Target, 2-dehydro-3-deoxygalactonokinase from Pseudomonadota: MNIACLGWGSLIWKTEALPVEGSWLTDGPQVPIEFSRVSDGGELSTAICLNGATVPVLWARLATDSLPAACEALRQREQIPAERTDGVGRLVVGESATGPLSQWARQNQLDAVIWTALPPRFALLEGRTPSVEEAIAWLAGLRGEQQQHARDYIEQVPAQIDTPYRRAIKQQLGWG

Starting binder, a nanobody: EVQLVESGGGLVQAGGSLRLSCVASGITIRGSTLAWYRQPPGNERDWVATIRGDKTSYADSVKGRFTVSRDNAKNTLYLQMNSLEPEDTATYYCWDLNALIWGQGTLVTVSS

The target's site combines strand residues V31, P32, I48 and W115 with loops bearing L50, R84, D86, P119 and E126. Numbering is sequential along each chain, without an antibody scheme. All structures and outcomes here are computed, so real binding may differ. Each step mutates the parent, the best design so far.

## Step 1: R52I, G53Y

Q: Can we make R52I and G53Y without losing binding?

A: Yes, predicted binding improves. In CDR2, R52 forms a salt bridge with target D86 but sits near positively charged target R84. I52 gives up both, keeping contact with target E126. Y53 adds hydrogen bonds to target D86 and the T85 backbone, where glycine offers nothing steady. Either mutation could be responsible, and both carry forward.

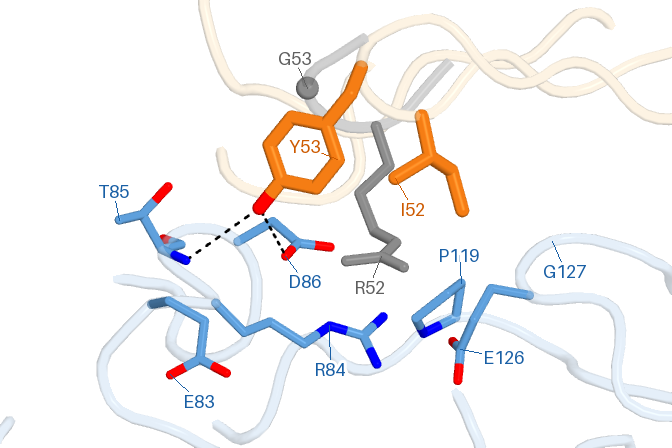
R52I and G53Y near target R84, T85, D86 and E126, with old side chains gray, new ones orange and target residues blue. Each close-up shows one of several predicted models, with close polar atoms joined by dashes; some don't hold up in repeat predictions, and the text doesn't count them.

## Step 2: T33I, S57N, L97F

Q: Do T33I, S57N and L97F help or harm?

A: They harm predicted binding greatly, leaving no reliable pose. Isoleucine cannot make T33's side-chain hydrogen bond to target D86, and phenylalanine might crowd L97's place against target I48, A117 and P119. Without a pose, these remain guesses.

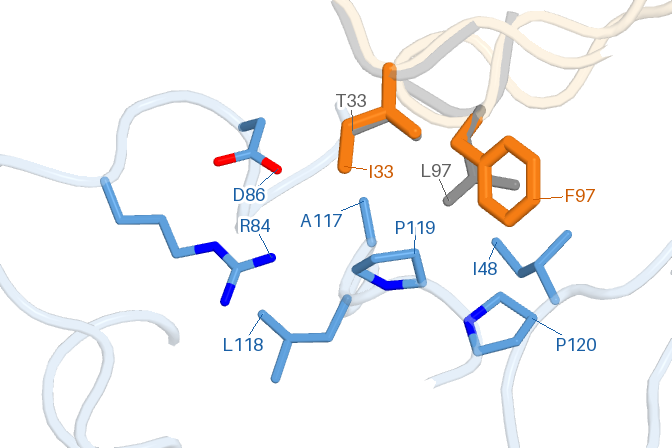
L97F and T33I laid onto the parent's pose, near target I48, D86 and P119.

## Step 3: L100I

Q: Does L100I weaken or strengthen the association?

A: It weakens it in the model. Both CDR3 side chains touch target V31, I48 and W115, but contacts shift elsewhere, and binder Y53 loses its bond to target D86. Branching nearer the backbone may fit this hydrophobic patch less well.

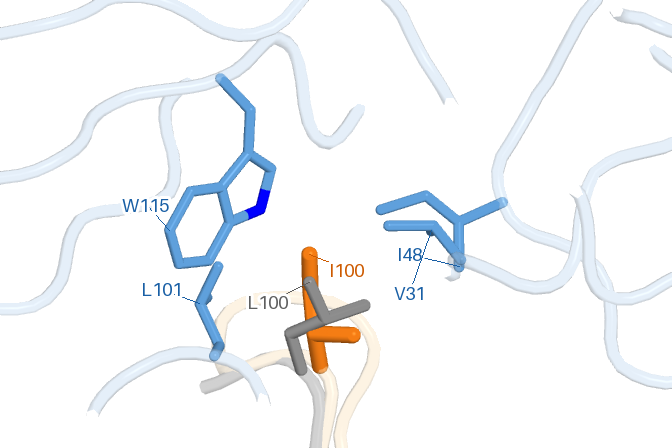
L100I beside target V31, I48 and W115.

## Step 4: Y53G, L100F

Q: With Y53G and L100F, does the binder hold on differently?

A: Yes, its predicted hold is far weaker. Glycine forfeits the bonds to target T85 and D86. F100 reaches target P32 and L101 but leaves I48. Both changes could contribute.

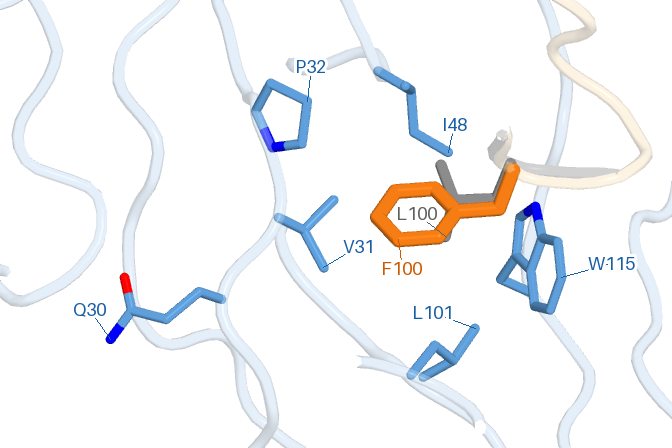
L100F beside target V31, P32, I48, L101 and W115.

## Step 5: T33S

Q: Does T33S match, exceed or fall short of the parent?

A: Its predicted binding falls short. This CDR1 position keeps its hydrogen bond to target D86, but binder Y53 loses its own. Threonine's methyl may help organize this parent's contacts.

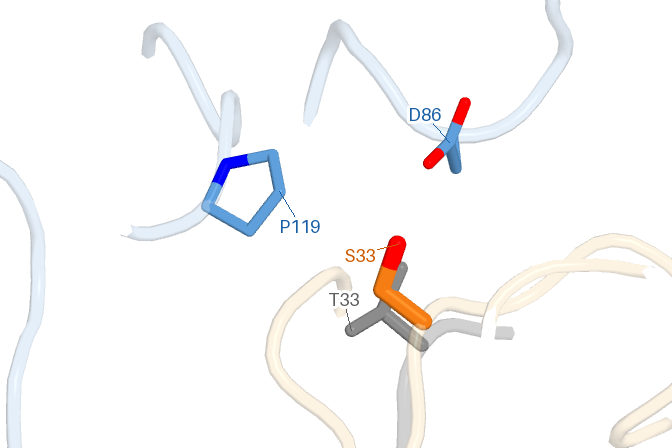
T33S near target D86 and P119.

## Step 6: N98E

Q: True or false: N98E boosts affinity.

A: False; predicted affinity drops. In CDR3, N98 rests against target D86 and bonds to its backbone. E98 instead meets target L91, G99, L101 and S102 in a different pose. A negative charge beside D86 is plausibly unwelcome.

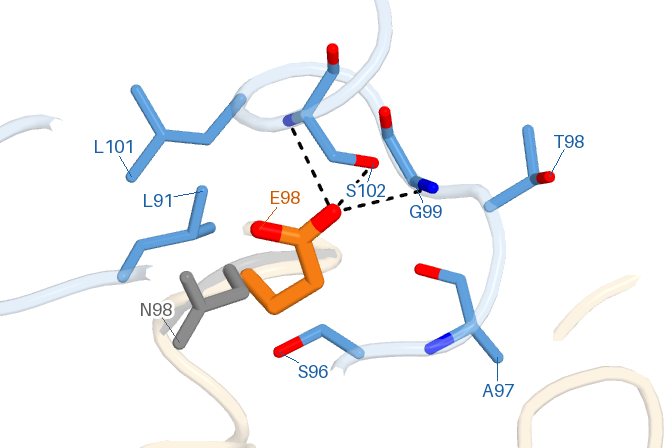
N98E near target L91, G99, L101 and S102, with the old binder laid onto the new pose.

## Step 7: I52T

Q: Can we make I52T without sacrificing binding?

A: Yes, binding is expected to improve. I52 leans on target E126, whereas T52 only grazes R84, D86 and E126. Binder Y53 loses its two hydrogen bonds, but binder G31 gains a backbone bond to target D86, and T33 settles against target D86 and P119. A smaller, polar residue may let CDR1 seat better. T52 carries forward.

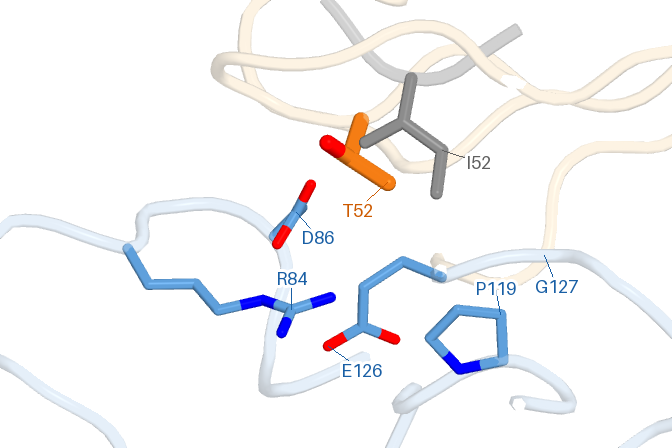
I52T among target R84, D86 and E126.

## Step 8: T52I, A99N, L100P

Q: Do T52I, A99N and L100P help or hurt?

A: They hurt predicted binding badly. P100 keeps target I48 and W115 but loses V31 and L101, while N99 merely brushes target R90 and W115. Binder G31's new bond disappears too. Reversing step 7 and covering less hydrophobic surface may both cost.

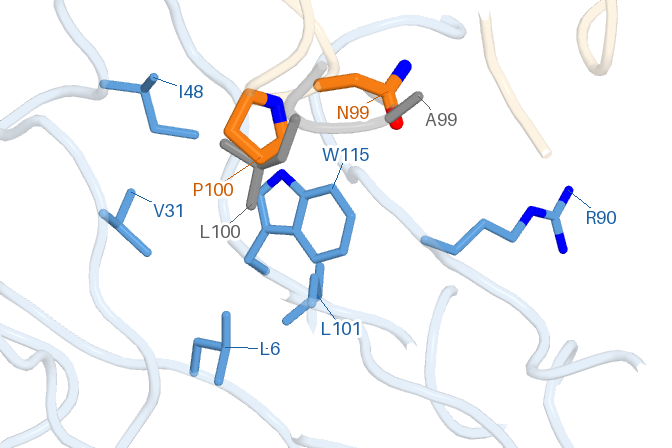
L100P and A99N near target V31, I48, R90, L101 and W115.

## Step 9: L100I

Q: In this parent, does L100I strengthen or weaken the association?

A: It weakens the modelled association again. Leucine now also reaches target L101, which isoleucine misses, and binder T33 loses its packing against target D86. Two parents thus suggest that leucine's shape matters.

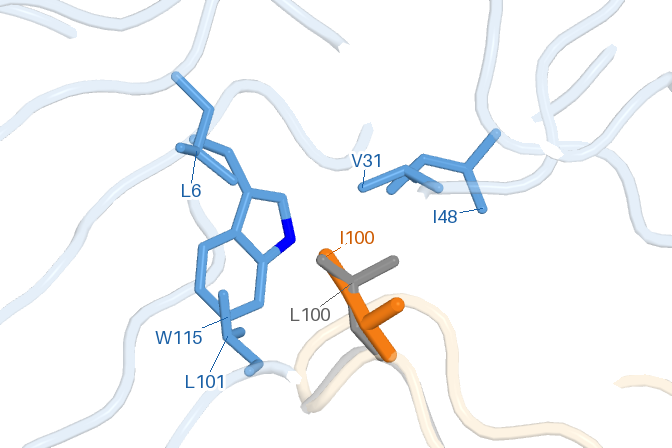
L100I near target V31, I48, L101 and W115.

## Step 10: T33S, S57N, L97N

Q: Do T33S, S57N and L97N change the binder's hold?

A: Yes, it is predicted to hold better. In CDR3, N97 gives up leucine's contact with target P119 but keeps I48 and W115 and adds a hydrogen bond to the A117 backbone. In CDR2, N57 keeps the bond to target E126's backbone and adds contact with L125. S33 still touches target D86 but loses its hydrogen bond and P119. Since T33S alone hurt earlier, the asparagines may supply the gain, though neither is isolated. All three carry forward.

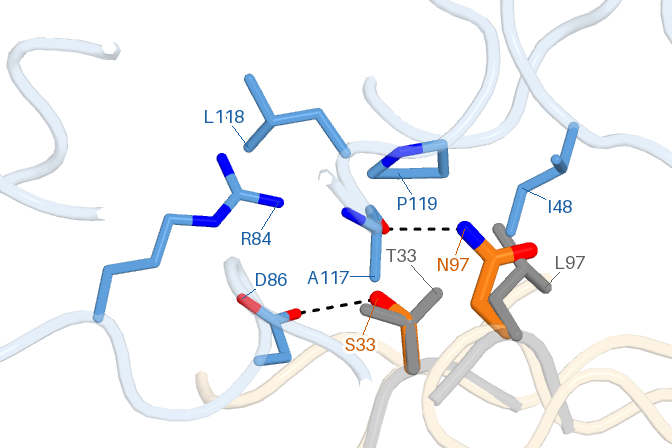
L97N and T33S near target I48, D86, A117 and P119.

## Step 11: Y53G, N57S

Q: Does the Y53G, N57S variant exceed, match or trail the parent?

A: It trails far behind in predicted binding. Y53 here lies against target E83, R84 and D86, and glycine loses all three. S57 trades target L125 and E126 for R128. Both steps containing Y53G fare very poorly, suggesting the tyrosine matters, though each includes another mutation.

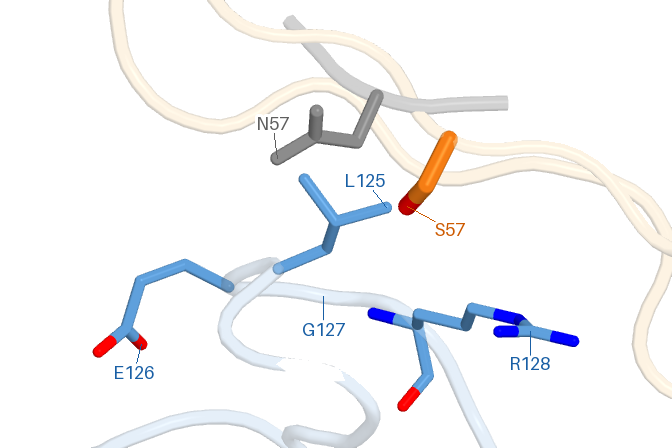
N57S beside target L125, E126, G127 and R128.

## Step 12: S33A, Y53F, N57R

Q: True or false: S33A, Y53F and N57R raise affinity.

A: False; computed affinity falls sharply, and the pose shifts. A33 and F53, each stripped of a hydroxyl, make no lasting target contact. R57 forms a salt bridge with target D86 but approaches R84, the same mixed arrangement the original R52 has.

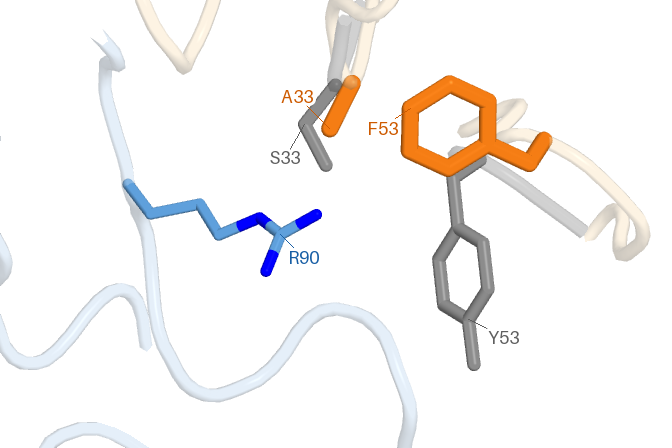
Y53F and S33A with target R90, the old binder laid onto the new pose.

## Step 13: S33N

Q: Can we make S33N without giving up binding?

A: Yes, predicted binding holds about steady. N33 adds target P119 to the D86 contact, while binder G31 loses its backbone bond to target D86. These may cancel out, and the parent keeps S33.

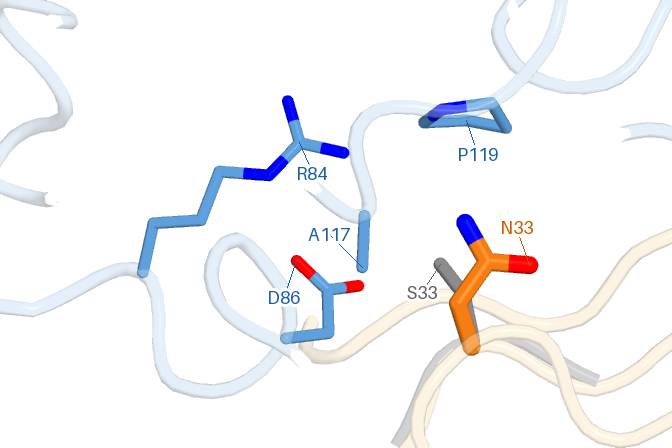
S33N near target D86 and P119.

## Step 14: S33R, N57I, N97Y

Q: Are S33R, N57I and N97Y helpful or harmful?

A: Very harmful to predicted binding. R33 pairs with target D86 but also nears R84, and binder G31 loses its bonds to target T85 and D86. I57 and Y97 gain packing but surrender hydrogen bonds to the backbones of target E126 and A117. The added bulk apparently fails to compensate.

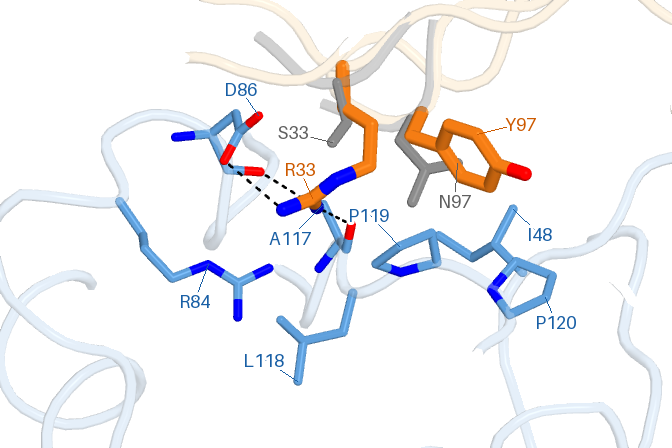
N97Y and S33R near target R84, D86, A117 and P119.

## Step 15: T52G, N97M

Q: Do T52G and N97M tighten or loosen the association?

A: They loosen it greatly in the prediction. M97 touches only target P119, abandoning I48, W115 and A117, and binder Y37 and Y93 lose contacts around target L50. Position 52 has little contact either way, though glycine might make CDR2 too flexible. The two effects cannot be separated.

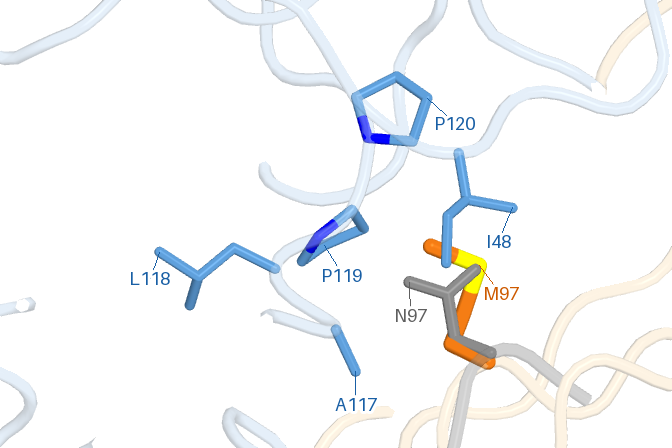
N97M near target I48, A117 and P119.

## What this target wants

The best design comes from step 10 and carries T33S, R52T, G53Y, S57N and L97N: EVQLVESGGGLVQAGGSLRLSCVASGITIRGSSLAWYRQPPGNERDWVATITYDKTNYADSVKGRFTVSRDNAKNTLYLQMNSLEPEDTATYYCWDNNALIWGQGTLVTVSS

Its predicted binding is far better than the start's, with a confidently modelled interface.

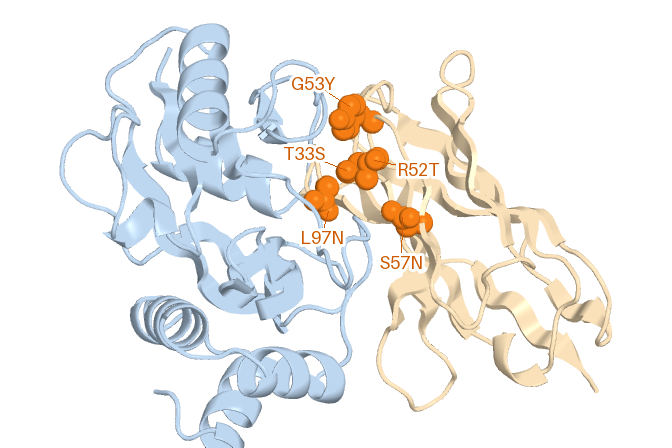
The final complex, target pale blue and binder pale orange, with side chains that differ from the start as orange spheres.

The predictions favor a hydrophobic center. Binder L100 covers target V31, I48, L101 and W115, and isoleucine serves less well. Binder Y37, R45, Y93, W95 and W102 gather around target L50, and W47 meets target G127, although no step tests these positions.

Around that center, they favor neutral polar side chains: threonine at binder 52, serine or asparagine at 33, and asparagines at 57, 97 and 98 that bond to the target's backbone. Tyrosine at 53 lies along the target's E83 to D86 loop. Support for positions 53, 57 and 97 comes only from combined mutations.

They disfavor glutamate at binder 98, and every variant with glycine at 52 or 53 or a bulky replacement at 97 does much worse than its parent. Arginine aimed at target D86 also appears a poor bargain, perhaps because target R84 sits so close.